# Designing a minibinder against a DUF5615 protein

This site posed a problem of mixed chemistry. A strand offered backbone hydrogen-bonding groups, while the surrounding surface interleaved nonpolar side chains with charged and polar ones. An 85-residue minibinder had to cover the former without burying the latter unpaired.

The target was a DUF5615 domain-containing protein from the Bacteroidota/Chlorobiota group, possibly a single domain of it.

Target sequence: MKILFDANLSYRLVKKLAEIYPECLHVNRTGLPIPAIDRDIWDWGEKNDCIIVTNDEDFLNLSIQLGAPPKVVLLQIGNQSTTQIARILTERFEDIKALYLAEDYHVLEIF

Starting binder: SEEEKRERVIYRIERILEEVKERARRGELNRELVQRYLNEVNELLNEFGIGILRIVYEDEEALEEGRKRFIRMLRRIIEILRRRQ

All structures and outcomes came from computer predictions, and none was measured.

Initially, the binder's strand paired with the target's strand from His106 to Phe111, and its third helix touched target Asn61, Ile64, Gln76 and Phe111. Each variant was made by mutating the running best, which began as this design.

## E58D+I80A

Binder Glu58, in a loop, contacted target Ile88, Ile110 and Phe111 and formed a salt bridge with Arg92, but lay near the like charge of Glu91. Binder Ile80, in the third helix, rested on target Asn61 and Ile64.

The pair tightened the predicted hold on the target and was carried forward. Asp58 made no lasting contact, Ala80 kept its partners, and binder Arg69, Arg72 and Met73 reached target Ile77, Glu57 and Glu109, respectively. Less repulsion or less crowding may have let the binder resettle, but the mutations could not be credited separately.

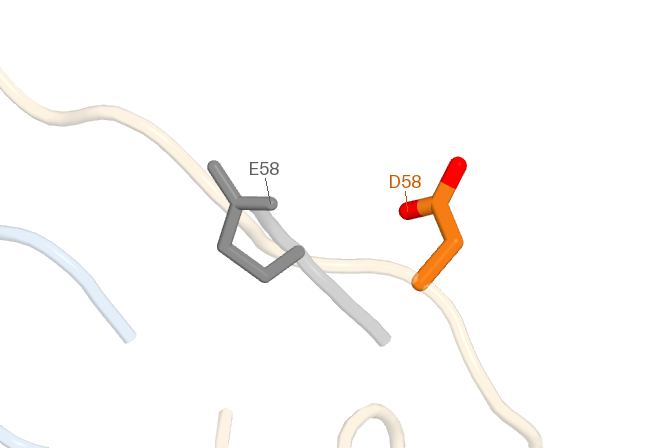
E58D, with the old binder overlaid on the new pose, the old side chain gray and the new orange; no target residue, otherwise blue, is near enough to draw. The close-ups each come from a single predicted structure, whose polar contacts are dashed; the description keeps to bonds found in a majority of the models.

## M73S

Binder Met73, in the third helix, lay against target Glu109. The mutant was predicted to be affinity-neutral and was not kept. Ser73 hydrogen-bonded to Glu109 and touched target Phe111, while binder Arg76 lost its salt bridge to target Asp58. Gains and losses may have balanced.

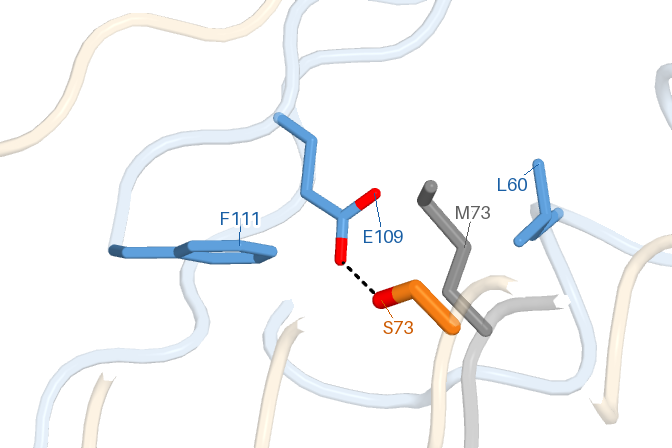
M73S with target Leu60, Glu109 and Phe111.

## R54Y

Binder Arg54, in the strand, by now only grazed target Glu109. The variant's modelled binding paralleled the running best, which stayed in place. Tyr54 rested on target Glu109 and Phe111, and binder Leu53 reached target Leu99, yet the added contact brought no evident benefit.

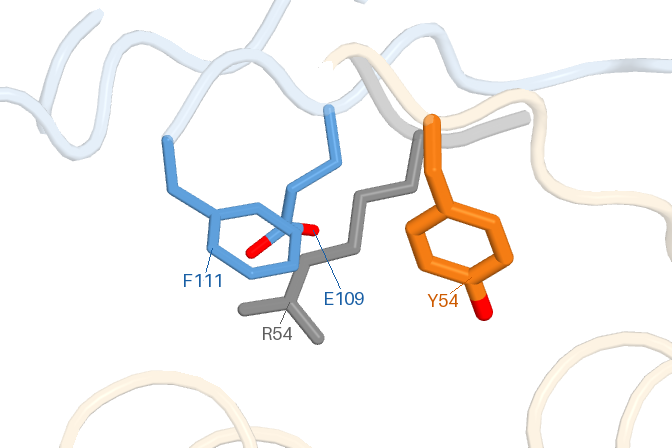
R54Y with target Glu109 and Phe111.

## L53A

Binder Leu53, also in the strand, brushed target Tyr105, Val107 and Glu109. Alanine left the predicted hold far tighter and was retained.

Ala53 sat against Tyr105 and formed backbone hydrogen bonds with Val107 and Glu109. Binder Gly51 bonded to target His106, and binder Arg54 gained a salt bridge with Glu109. Strand pairing requires close approach of the backbones, which leucine may have obstructed.

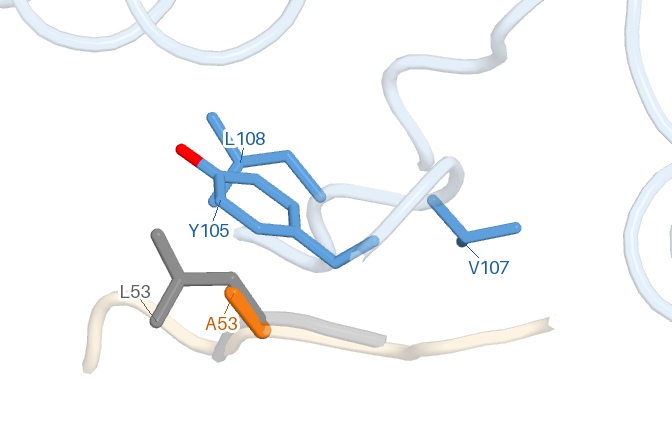
L53A with target Tyr105, Val107 and Leu108.

## R54I

Binder Arg54 now touched target Phe111 as well as pairing with Glu109. The prediction classed the isoleucine mutant as affinity-enhancing, and it became the running best.

Ile54 gave up the salt bridge but stayed on Phe111, which binder Phe70 now also touched. Isoleucine is nonpolar and branched at the beta carbon, so it probably suited both the strand and the neighboring ring. Tyrosine, tried in an earlier background, lacks that shape.

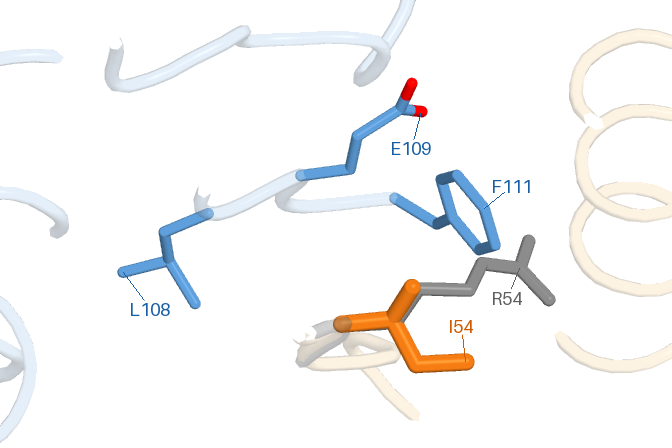
R54I with target Leu108, Glu109 and Phe111.

## A53Q+I54T+Y57S+M73S

Binder Ala53 and Ile54 lay on target Tyr105 and Phe111, respectively, and Met73 on Glu109. Binder Tyr57, just past the strand, covered target Ile88, Arg92 and Ile110 and hydrogen-bonded to Glu91 and the Phe111 backbone.

The variant's computed binding fell far short of the running best, and it was discarded. Gln53 and Thr54 preserved their contacts, and Ser73 hydrogen-bonded to Glu109, but Ser57 kept only the backbone bond. Losing the tyrosine ring was a plausible cause, though four simultaneous mutations prevented attribution.

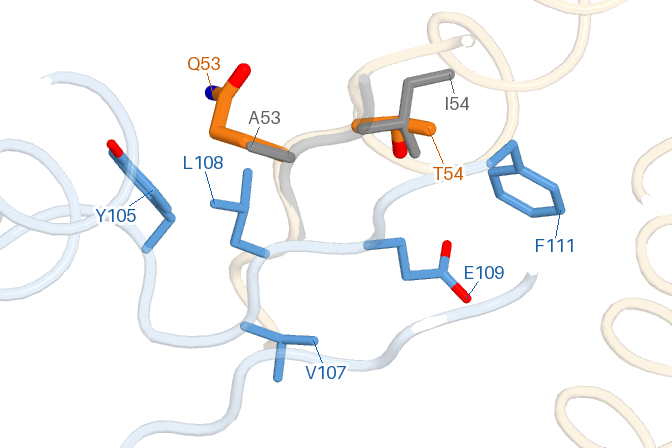
A53Q and I54T with target Tyr105, Val107, Leu108, Glu109 and Phe111.

## I52L+L81I

Binder Ile52, in the strand, touched target Val107, and Leu81, in the third helix, touched target Ile64. These isomer swaps left the modelled hold far looser and were dropped.

Leu52 still met Val107, but Ile81 scarcely reached Ile64, and binder Gly49 lost its bond to target His106. Beta branching generally suits strands better than helices, so either swap could have contributed.

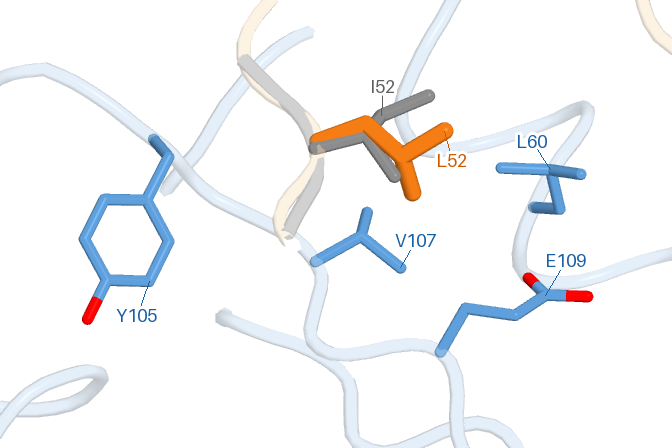
I52L with target Leu60, Tyr105, Val107 and Glu109.

## R76V

Binder Arg76, in the third helix, formed salt bridges with target Glu57 and Asp58. The valine mutant was predicted to be affinity-enhancing and was carried forward. Val76 nestled against target Glu57 and Leu60. Exposed salt bridges compete with water and often contribute little, so nonpolar contact with Leu60 may have been worth more.

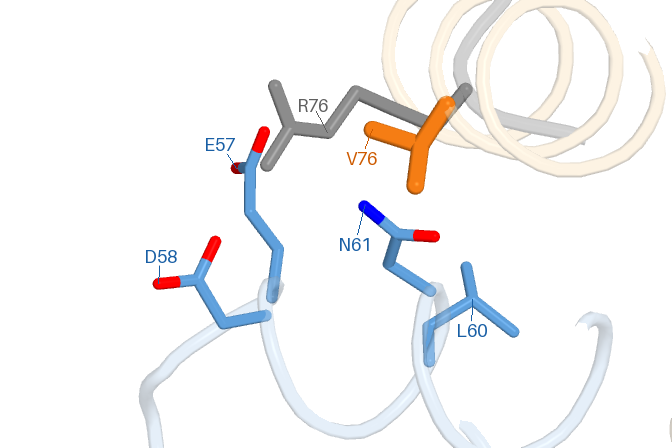
R76V with target Glu57, Asp58, Leu60 and Asn61.

## M73S in the updated binder

Binder Met73 still rested on target Glu109. The variant's predicted binding greatly underperformed the running best, so methionine stayed.

Ser73 again hydrogen-bonded to Glu109, but binder Ile55 lost contact with target Ile110, and binder Val56 with target Phe111. The same mutation had been neutral earlier, suggesting that methionine's bulk mattered more once the surrounding interface had changed.

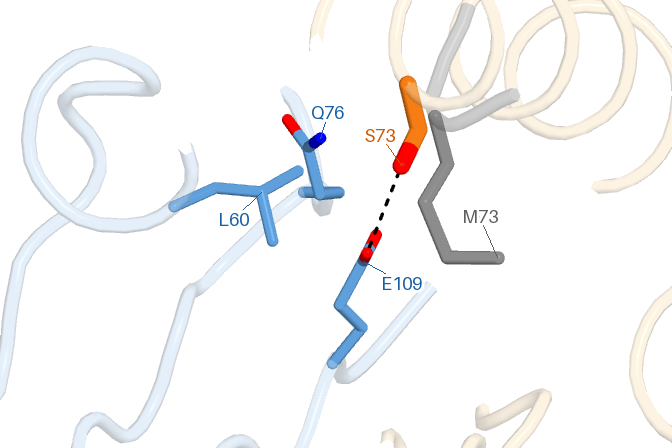
M73S with target Leu60, Gln76 and Glu109.

## I55L+R84L

Binder Ile55 lay among target Arg92, Asp95, Leu108 and Ile110, its backbone bonded to Glu109 and Phe111. Binder Arg84, in the terminal loop, touched target Gln65 and hydrogen-bonded to the Ile64 backbone.

The expected hold was far looser, and neither mutation was kept. Leu55 retained its packing but lost the Phe111 bond. Leu84 could not replace arginine's hydrogen bond, and binder Leu81 left target Ile64. Either region could have accounted for the decline.

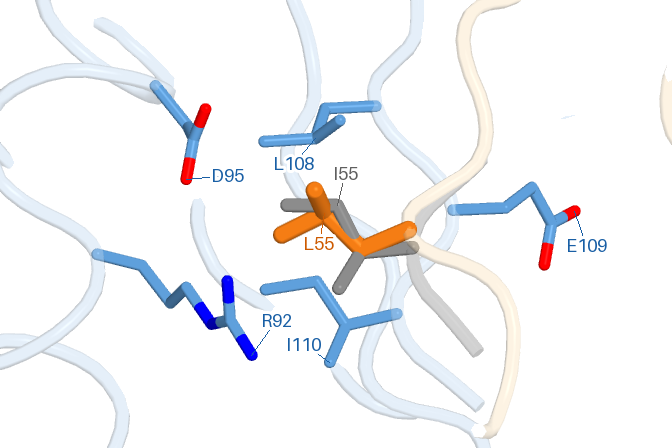
I55L with target Arg92, Asp95, Leu108, Glu109 and Ile110.

## G51A

Binder Gly51 began the strand, with backbone bonds to target His106 and Val107. The mutant was computed to be affinity-neutral, and glycine remained. Ala51 bonded to target Asp104 and His106 instead and touched Asp104 and Tyr105. This end of the strand apparently tolerated a methyl group by adjusting its pairing.

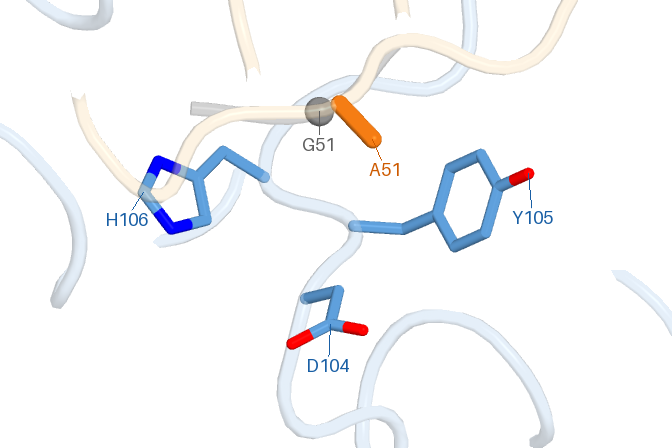
G51A with target Asp104, Tyr105 and His106.

## R72T

Binder Arg72, in the third helix, formed a salt bridge with target Glu57. The variant's modelled binding was far below that of the running best, and it was set aside. Thr72 hardly reached Glu57. It was probably too short to provide a polar partner, and its branching may also have suited the helix poorly.

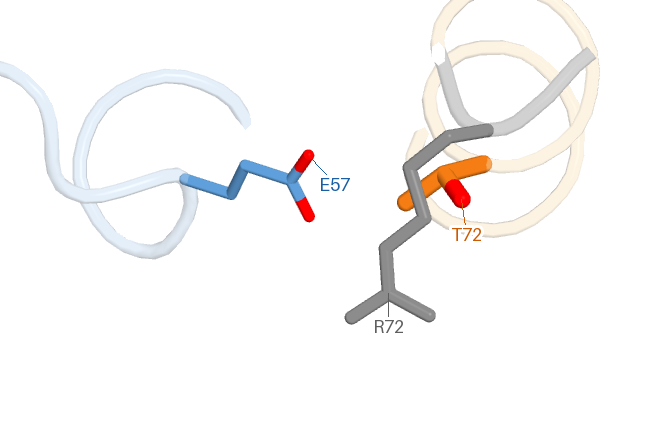
R72T with target Glu57.

## R69A+R84L

Binder Arg69, in the third helix, touched target Gln76 and Phe111 and hydrogen-bonded to the Gln76 backbone. Binder Arg84 still bonded to the backbone of target Ile64.

The pair loosened the predicted hold and was not adopted. Ala69 kept only Phe111, Leu84 kept only target Gln65, and both backbone contacts disappeared. R84L had now appeared in two weaker predictions, which cast suspicion on it without isolating it.

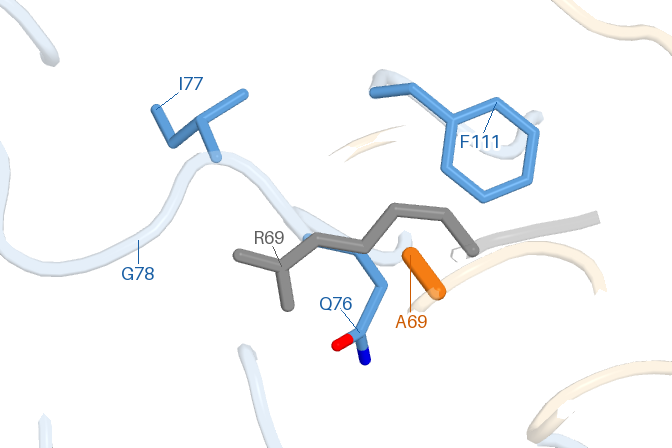
R69A with target Gln76, Ile77, Gly78 and Phe111.

## V34M+R69A+R72Q+A80S

Binder Val34, in the second helix, had no consistent target contact. Binder Arg69 touched target Gln76 and Phe111, Arg72 paired with target Glu57, and Ala80 rested on target Asn61 and Ile64.

The prediction classed this mutant as affinity-enhancing, and all four mutations were retained. Met34 joined Ala69 on Phe111, Gln72 hydrogen-bonded to Glu57, and Ser80 bonded to Asn61 and, through its backbone, to target Gln65. No single mutation could claim the gain. Still, Arg69 was dispensable in this combination, and position 72 seemed to need reach and hydrogen bonding more than charge.

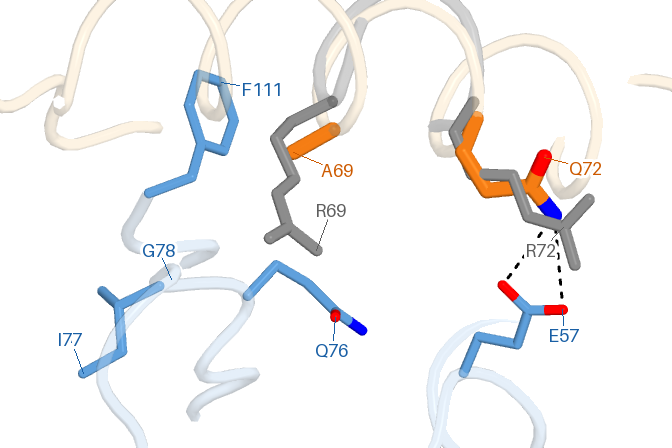
R69A and R72Q with target Glu57, Gln76, Ile77, Gly78 and Phe111.

## I50Y

Binder Ile50, in the loop before the strand, touched target Ile64. The variant's expected binding matched the running best, and isoleucine stayed. Tyr50 added a hydrogen bond to target Ser63 and contact with His106. However, binder Gly51 lost its bond to target Val107 and binder Leu81 left Ile64, perhaps cancelling the gain.

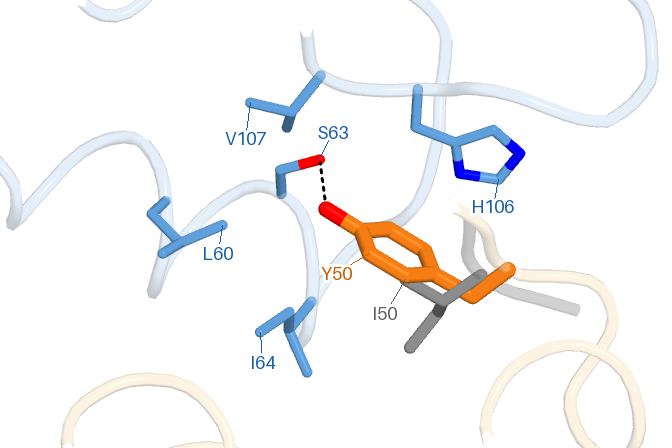
I50Y with target Leu60, Ser63, Ile64, His106 and Val107.

## E65M

Binder Glu65, in the third helix, only skimmed target Gly78. Methionine left the predicted hold essentially as it was and was not kept. Met65 made equally little contact, so the position was probably too peripheral to matter.

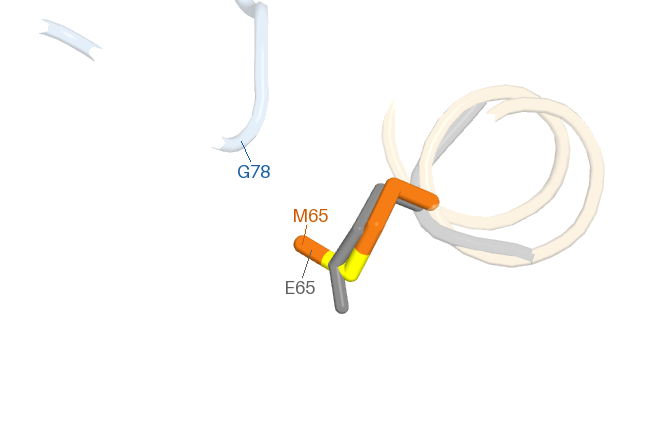
E65M with target Gly78.

## The best design and what the target favored

The best design came from the V34M+R69A+R72Q+A80S variant. Relative to the start it carried V34M+L53A+R54I+E58D+R69A+R72Q+R76V+I80S. Its predicted binding was far better, and its interface was modelled with confidence.

Final sequence: SEEEKRERVIYRIERILEEVKERARRGELNRELMQRYLNEVNELLNEFGIGIAIIVYDDEEALEEGRKAFIQMLRVIIESLRRRQ

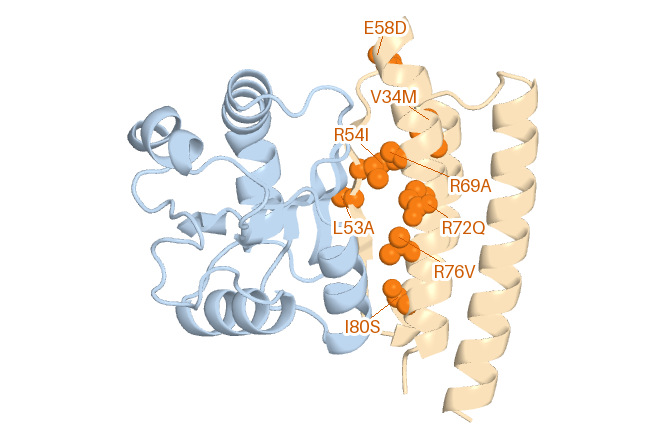
The final complex, with the target pale blue, the binder pale orange and side chains that differ from the start as orange spheres.

The predictions favored close backbone pairing along target His106 to Phe111. On the binder, that meant a small residue at 53 and isoleucine at 54, with Ile52, Ile55 and Tyr57 retained, although those three were only changed in combinations. Target Phe111 ended up surrounded by nonpolar binder residues: Met34, Ile54, Val56, Ala69 and Phe70.

Along the binder's third helix, the predictions favored a long polar side chain at 72 for target Glu57, methionine at 73 over Glu109, and a compact nonpolar residue at 76 against Leu60. The best design also placed a small residue at 80 beside target Asn61, with Leu81 and Arg84 at target Ile64. Binder positions 50, 51 and 65 tolerated the substitutions tried.

The predictions argued against leucine at 53, short side chains at 72 or, in the refined interface, at 73, and combinations that removed Tyr57 or Arg84 or swapped isoleucine and leucine. They also cautioned against preserving every salt bridge, since nonpolar residues outperformed arginine at both 54 and 76.